The binder covers a helical face of the UPF0102 protein DFR64_0538 from Chloroflexota, together with the neighbouring strands and loops. It is an antibody Fv whose heavy and light chain residues carry the prefixes H: and L:, while target residues carry none. Numbering is sequential along each chain.

Target: MTENKTLTHNQRLGRWGEEAARQYLLAQGLEIVNSNVRTAYGEIDVLARQGEVLVFCEVKTRRTRTFGHPEVAVTPKKQEHMRNAALDYLQTHNLLDSPWRIDVLAIEKDSQDIKNPVKVTWFQNALSG

Starting design: VH: EVQLVQSGAEVKKPGSSVKVSCKASGGSFSFSLFSWVRQAPGQGLEWMGVIFTIFGKTDYAQKFQGRVTITADESTSTAYMELSSLRSEDTAVYYCARLSYALDEKEMYYWGQGTLVTVSS VL: NFMLTQPHSVSESPGKTVTISCTRSSGGIEYVGVQWYQQRPGSAPTTVIYRNNERPSGVPDRFSGSIDSSSNSASLTISGLKTEDEADYYCQSRASGRYYEVFGGGTKLTVL

Here is the predicted structure of the unmutated complex.
């Protein structure tokens, strides 16, 4: 019972987070190129463009206050998947010579903070290489 | 279907303010931005500014900075534009336009019917 | 800031094809999507093309959009022109790096 409700809740929060990420990036002056892009190495949550630079965004969404879970603590395995997904996209679209980076957006929804119900932390160029 | 219904025409004196409403139905209000665009008689479309509904962030064209205020009220699904210190040159039709970035909606503007604001002494 | 430049007017006969250009003064046209709006006299604008080449439901497939990075321009093409296509047409795009929108000056299409 609770497991089924938890999965549905997590799916709604994740979807909400991805839509909030698109609004945030657009508000920062980025163009949203695509979302939920399938690659051989997994799904790219949001693909954006800042000028000519392609920005591959991983979106992480939480409902509660900070746990000290920095997005820079992405496991080495997850980092490799994100890099390979970006490279697969670039190769498939003949964009390997284009400037690009990987970002992480940490989105926290705090229903108890009426003034600031949504907090975004944007980790630009988040993967070291 | 997304629909935008704006408040009715207004006649204003120079130096006063006007506040135009734009009630949205259909689609997701929360995953939208609302732009305001005006058109003076016989002229083209002129962008005034935008509000992003989740974050409440606004951006205004330089020409209107300091005179325009754009707001949104999620509880009534209504966006507003207030223009102060009105001049005869502000006589125009004022449009709201809504763009959704929700995944199940088209990323395109839907337009309100327009609101004529006439500024005359 | 940047400008979008359109011809002031174009005309063509029914059944023919017309192309309306939209040239961006700075920044690459290919980096931010271009929209096209139709406005009939006395009416609000309506979207006929978004994201360079996408058509809303109800817009006939004789309307198409394209971009050309070498000329830094977008084009609206209307084939099989009908008298009902007579309207003003505006292109629109956004700045890069901060949010603001720019409309072209508009093109009056006359169908003779």
């Amino acid at each position: 019972m609770t497991e089924n409700k938890t999965l549905t809740h997590n799916q709604r929060l994740g979807r909400w987070g991805e839509e909030a990420a698109r609004q945030y990036l657009l508000a920062q002056g980025l163009e949203i190129v695509n979302s939920n892009v399938r690659t051989a190495y997994g799904e790219i949550d949001v693909l954006a463009r800042q000028g000519e630079v392609l920005v591959f965004c991983e979106v992480k969404t939480r409902r509660t206050r900070t746990f000290g879970h920095p997005e820079v603590a992405v496991t080495p395995k997850k980092q490799e998947h994100m890099r390979n997904a970006a490279l697969d996209y670039l190769q498939t679209h003949n964009l390997l010579d284009s400037p690009w980076r990987i970002d992480v957006l940490a989105i926290e929804k705090d229903s108890q903070d009426i003034k600031n119900p949504v907090k975004v932390t944007w980790f630009q160029n988040a993967l070291s290489g | 279907e997304v629909q935008l219904v704006q408040s009715g025409a207004e006649v204003k004196k120079p130096g006063s303010s006007v506040k135009v409403s734009c009630k949205a139905s259909g689609g997701s209000f929360s995953f939208s931005l609302f732009s305001w665009v005006r058109q003076a008689p016989g002229q083209g479309l002129e962008w005034m500014g935008v509000i992003f509904t989740i974050f409440g962030k606004t951006d205004y064209a330089q020409k209107f900075q300091g005179r325009v205020t754009i707001t949104a009220d999620e509880s009534t699904s209504t966006a507003y534009m207030e223009l102060s210190s009105l001049r005869s040159e502000d006589t125009a039709v004022y449009y709201c336009a809504r763009l959704s970035y929700a995944l199940d909606e088209k990323e395109m503007y839907y337009w309100g019917q327009g609101t004529l604001v006439t500024v005359s002494s | 800031n940047f400008m979008l430049t359109q011809p002031h007017s174009v005309s063509e006969s029914p059944g023919k094809t017309v192309t309306i250009s939209c040239t961006r003064s700075s920044g690459g046209i290919e980096y931010v999507g271009v929209q096209w709006y139709q406005q009939r006299p006395g009416s609000a604008p309506t979207t006929v093309i978004y994201r360079n080449n996408e058509r809303p439901s109800g817009v006939p497939d004789r309307f198409s959009g394209s971009i050309d990075s070498s000329s830094n321009s977008a084009s609206l093409t209307i084939s099989g022109l009908k008298t009902e296509d007579e309207a003003d047409y505006y292109c629109q795009s956004r700045a890069s790096g901060r949010y603001y929108e720019v409309f072209g000056g508009g093109t009056k299409l006359t169908v003779l």

All structures and outcomes are computed, and none is measured in the laboratory. Each variant is compared with the working design, the best one so far.

The first variant changes L:arginine 94 to glycine and L:tyrosine 99 to methionine. The arginine forms a salt bridge with Glu31, and the tyrosine rests on Leu26. Engineered into the working design, the pair is predicted to loosen binding greatly. No reliable pose emerges, and losing either contact could be responsible.

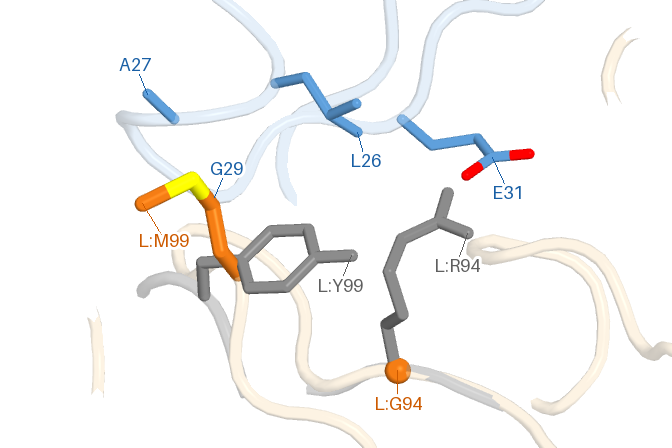
L:arginine 94 to glycine and L:tyrosine 99 to methionine near Leu26 and Glu31, with old side chains gray, new ones orange and target residues blue. In every panel, a dashed line is a polar contact in that particular model; the text follows the consensus of the predictions, so the two can differ.

The next changes H:tyrosine 101 and H:leucine 103 to phenylalanine. The tyrosine hydrogen-bonds to Gln23 and, through its backbone, to Arg22; the leucine lies against Arg22, its backbone bonded to Glu19. This variant is expected to bind about as well and is not kept. H:Phe101 touches Gln23 and Leu26, and H:Phe103 reaches Arg15. Both backbone bonds survive, which may explain the tolerance.

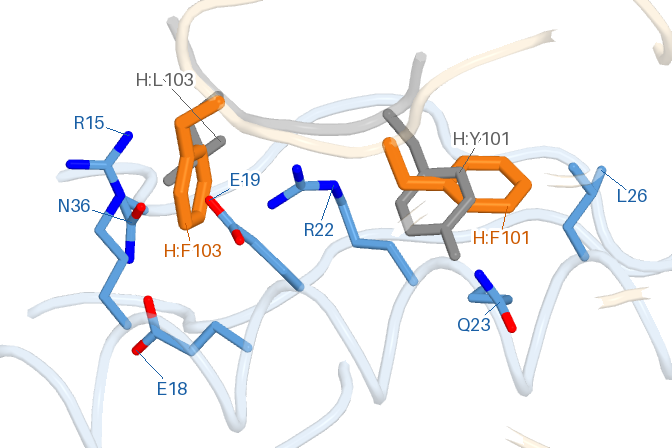
H:tyrosine 101 and H:leucine 103 to phenylalanine, near Arg15, Arg22 and Gln23.

Changing H:leucine 103 to glutamate alters the same contact with Arg22 and Glu19. The model predicts a far weaker interface, with no dependable pose. Despite the nearby arginines, repulsion from Glu18 and Glu19 or lost nonpolar contact may dominate.

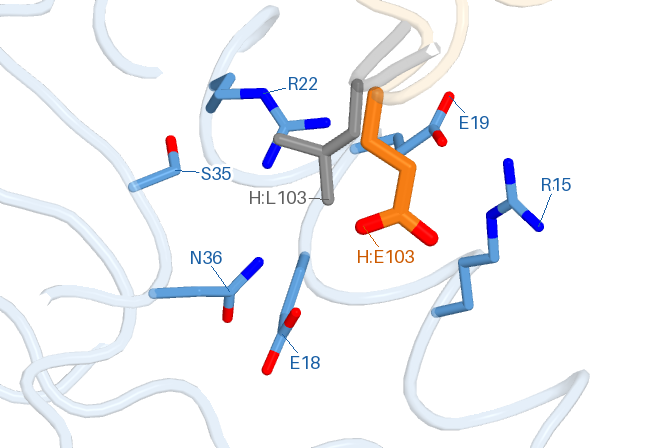
H:leucine 103 to glutamate, near Glu18, Glu19 and Arg22.

Another variant combines H:isoleucine 54 to serine with H:lysine 57 to valine. The isoleucine contacts Ala20 and Gln23, and the lysine hydrogen-bonds to the Ala27 backbone. Together the edits are predicted to loosen binding sharply, leaving the pose uncertain. Serine offers less nonpolar surface and valine cannot make the lysine's bond, so either may contribute.

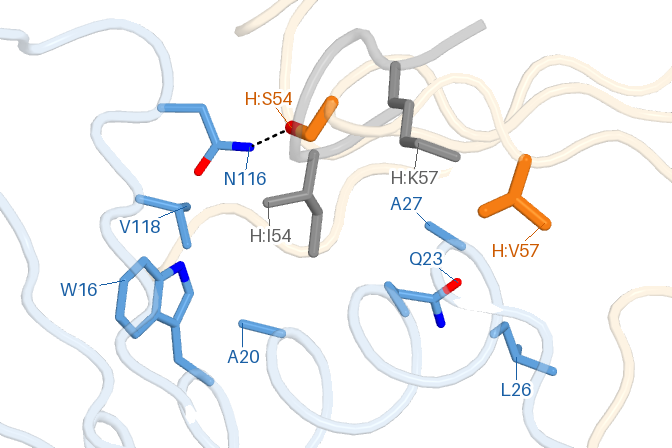
H:isoleucine 54 to serine and H:lysine 57 to valine, near Ala20, Gln23 and Ala27.

The edit L:glycine 33 to serine adds a side chain where the backbone bonds to Glu31. The binder is expected to be better able to bind, and this becomes the working design. Serine keeps the backbone bond and adds its own hydrogen bond to Glu31, the likely source of the gain.

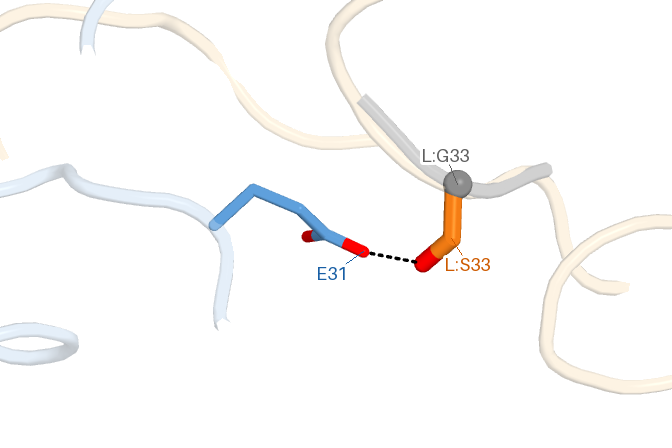
L:glycine 33 to serine, beside Glu31.

Next come H:phenylalanine 31 to glutamate and H:phenylalanine 52 to tyrosine. The former ring lies on Trp16 and Glu19, the latter on Gln23, Leu26 and Ala27. The modelled interface is much weaker, and the binder cannot be placed reliably. An acid beside Glu19 or a hydroxyl buried against the helix could each be costly.

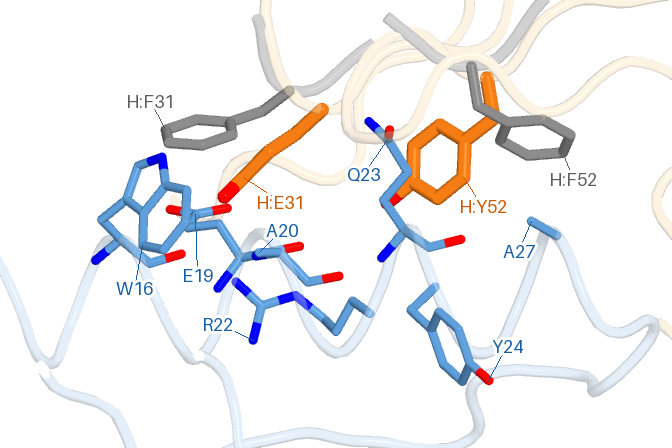
H:phenylalanine 31 to glutamate and H:phenylalanine 52 to tyrosine, near Trp16, Glu19 and Gln23.

A single edit, H:phenylalanine 52 to isoleucine, replaces the ring over Gln23, Leu26 and Ala27. In the working design, it loosens predicted binding. Isoleucine retains Gln23 and Ala27 but loses Leu26, and nearby backbone bonds to Gln23 rearrange. The ring probably spans this patch better.

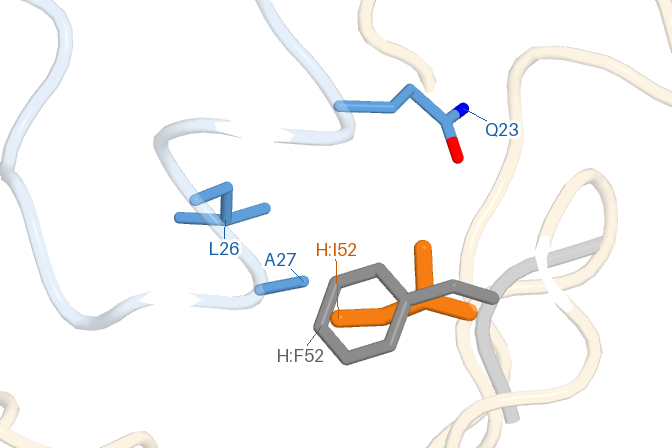
H:phenylalanine 52 to isoleucine, near Gln23, Leu26 and Ala27.

H:tyrosine 101 to phenylalanine is then paired with L:serine 96 to arginine. The tyrosine now touches Leu26 and keeps its backbone bond to Arg22, while the serine grazes Gly29 and Gly51. This variant is expected to bind far less well and has no trustworthy pose. Phenylalanine is tolerated in the earlier pairing, so crowding by arginine is the likelier cause, though it is not tested alone.

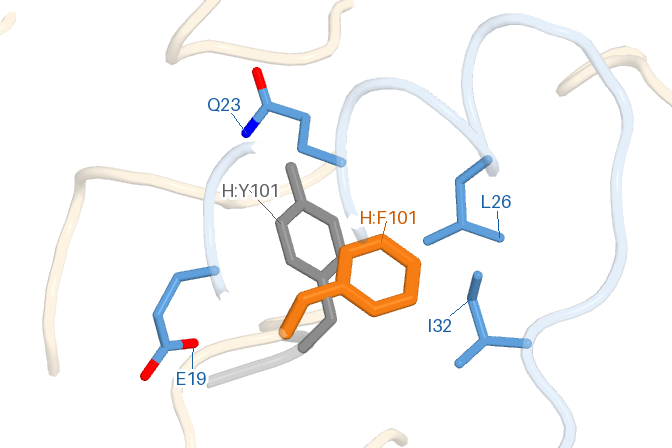
H:tyrosine 101 to phenylalanine, near Gln23 and Leu26.

The following variant joins H:leucine 103 to glutamate with L:tyrosine 99 to glutamine, replacing side chains that lie against Arg22 and Leu26, respectively. The model indicates a greatly weakened interface without a settled pose. The glutamate does this by itself, so the glutamine's effect is unknown.

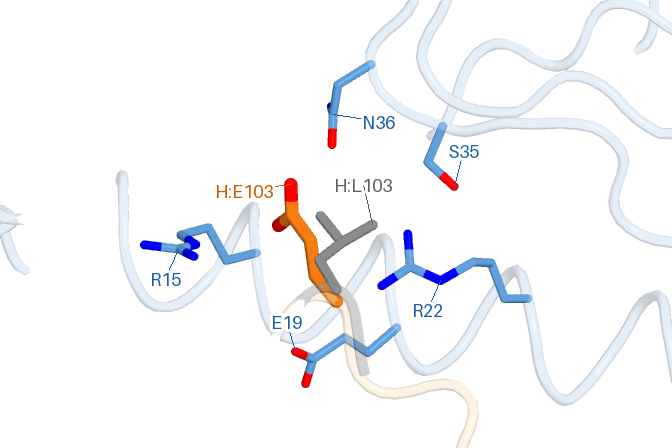
H:leucine 103 to glutamate, near Arg15, Glu19 and Arg22.

Adjacent edits change H:threonine 53 to proline and H:isoleucine 54 to leucine. The threonine brushes Gln23; the isoleucine contacts Ala20, Gln23 and Val118, with a backbone bond to Gln23. Built into the working design, they tighten predicted binding, and both are kept. The new residues touch the same partners, but that backbone bond disappears and H:Phe55 leaves Ala20. The contacts do not explain the gain, although proline may stiffen the loop.

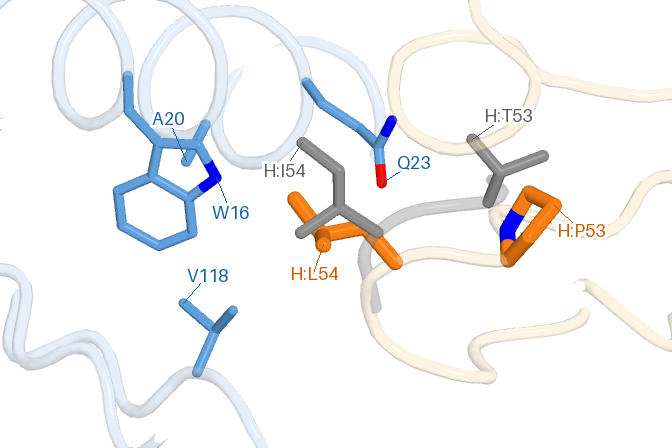
H:threonine 53 to proline and H:isoleucine 54 to leucine, near Ala20, Gln23 and Val118.

The next pair is H:leucine 54 to arginine and L:tyrosine 31 to alanine. The leucine sits against Ala20, Gln23 and Val118, and the tyrosine covers Arg49, Gly51 and Glu52. Expected binding is far poorer, with no reliable pose. Plausible causes are a charge in a largely nonpolar site and the loss of the ring's broad contact.

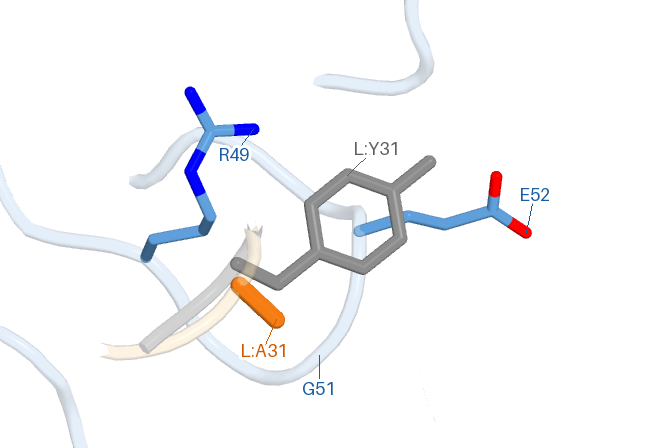
L:tyrosine 31 to alanine, near Arg49, Gly51 and Glu52.

Another variant changes H:phenylalanine 55 to tyrosine and H:tyrosine 101 to valine. The phenylalanine contacts Gln23, Tyr24, Val118 and Val120, and the tyrosine contacts Arg22 and Leu26. The model predicts a stronger interface, and both edits are carried forward. H:Tyr55 keeps the ring contacts and adds a hydrogen bond to the Ala20 backbone. H:Val101 retains the backbone bond to Arg22 and settles against Arg22 and Gln23. Nearby, H:Glu107 gains a salt bridge with Arg22, though H:Asp104 approaches the like-charged Glu19. The added bonds may account for the gain, but neither edit is isolated.

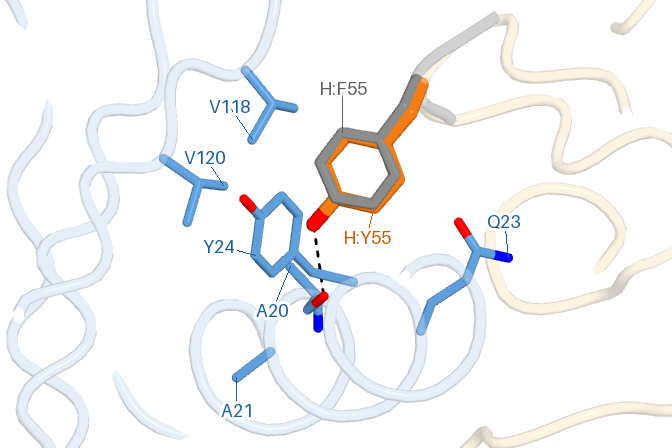
H:phenylalanine 55 to tyrosine, near Ala20, Tyr24, Val118 and Val120.

Changing H:tyrosine 55 to isoleucine replaces the side chain that bonds to Ala20 and touches Gln23, Tyr24 and both valines. The edit is predicted to roughly preserve binding and is not adopted. Isoleucine rests on Tyr24 and bonds to Gln23 through its backbone. New contacts from H:Leu54 to Trp16 and Gln23, and from L:Val32 to Glu31, may compensate for the ring.

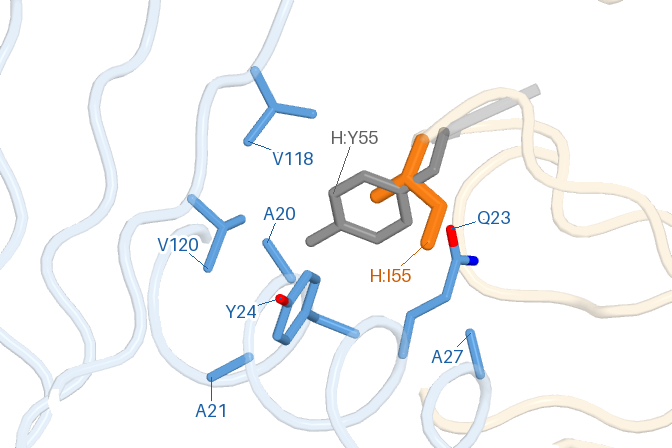
H:tyrosine 55 to isoleucine, near Ala20, Gln23 and Tyr24.

A further variant combines H:aspartate 59 to leucine with L:tyrosine 99 to isoleucine. The aspartate grazes Ala27, and the tyrosine rests on Leu26. The binder is expected to be less able to bind. H:Leu59 makes no lasting contact, and L:Ile99 only skims Leu26, Ala27 and Gly29. H:Lys57 no longer lies against Ala27, and L:Gly97 loses its backbone bond to Gly29, suggesting a looser fit at the helix end.

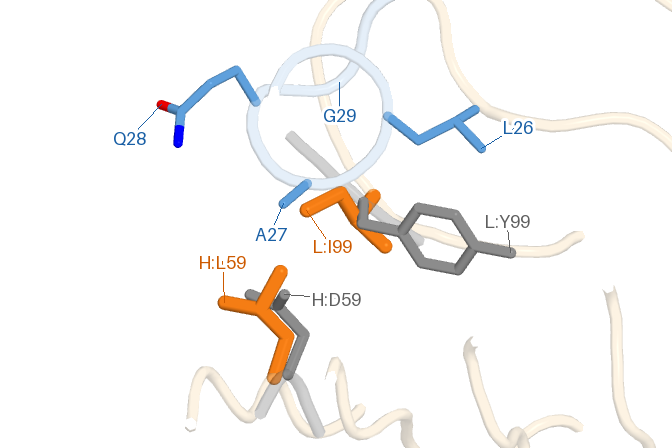
H:aspartate 59 to leucine and L:tyrosine 99 to isoleucine, near Leu26, Ala27 and Gly29.

The best design carries L:Ser33, H:Pro53, H:Leu54, H:Tyr55 and H:Val101. Its interface is confidently modelled, and its predicted binding is far better than that of the start.

Final design: VH: EVQLVQSGAEVKKPGSSVKVSCKASGGSFSFSLFSWVRQAPGQGLEWMGVIFPLYGKTDYAQKFQGRVTITADESTSTAYMELSSLRSEDTAVYYCARLSVALDEKEMYYWGQGTLVTVSS VL: NFMLTQPHSVSESPGKTVTISCTRSSGGIEYVSVQWYQQRPGSAPTTVIYRNNERPSGVPDRFSGSIDSSSNSASLTISGLKTEDEADYYCQSRASGRYYEVFGGGTKLTVL

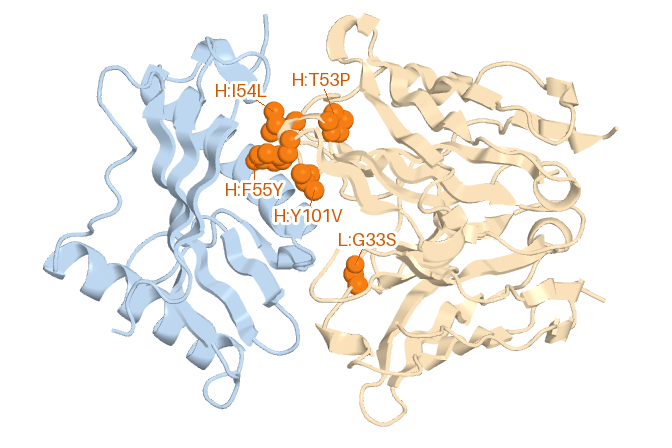
The final complex, with the target pale blue, the binder pale orange and side chains that differ from the start as orange spheres.

Against this target, the predictions favor nonpolar cover along the helix from Trp16 to Ala27, with polar partners at its edges. The cover comes from rings at H:31, H:52 and L:99 and an aliphatic residue at H:54, best seen as leucine alongside H:Pro53. Positions H:55, H:101 and H:103 accept aromatic or aliphatic side chains, with the backbones of the latter two bonding to Arg22 and Glu19. At the edges, the favored design holds Glu31 with L:Arg94 and L:Ser33, bonds H:Lys57 to the Ala27 backbone and lays L:Tyr31 over Arg49, Gly51 and Glu52.

Single edits argue against glutamate at H:103 and isoleucine at H:52. Paired edits suggest, less certainly, avoiding charge at H:31, polar or charged residues at H:54, bulk at L:96, and removal of L:Arg94 or the rings at L:31 and L:99.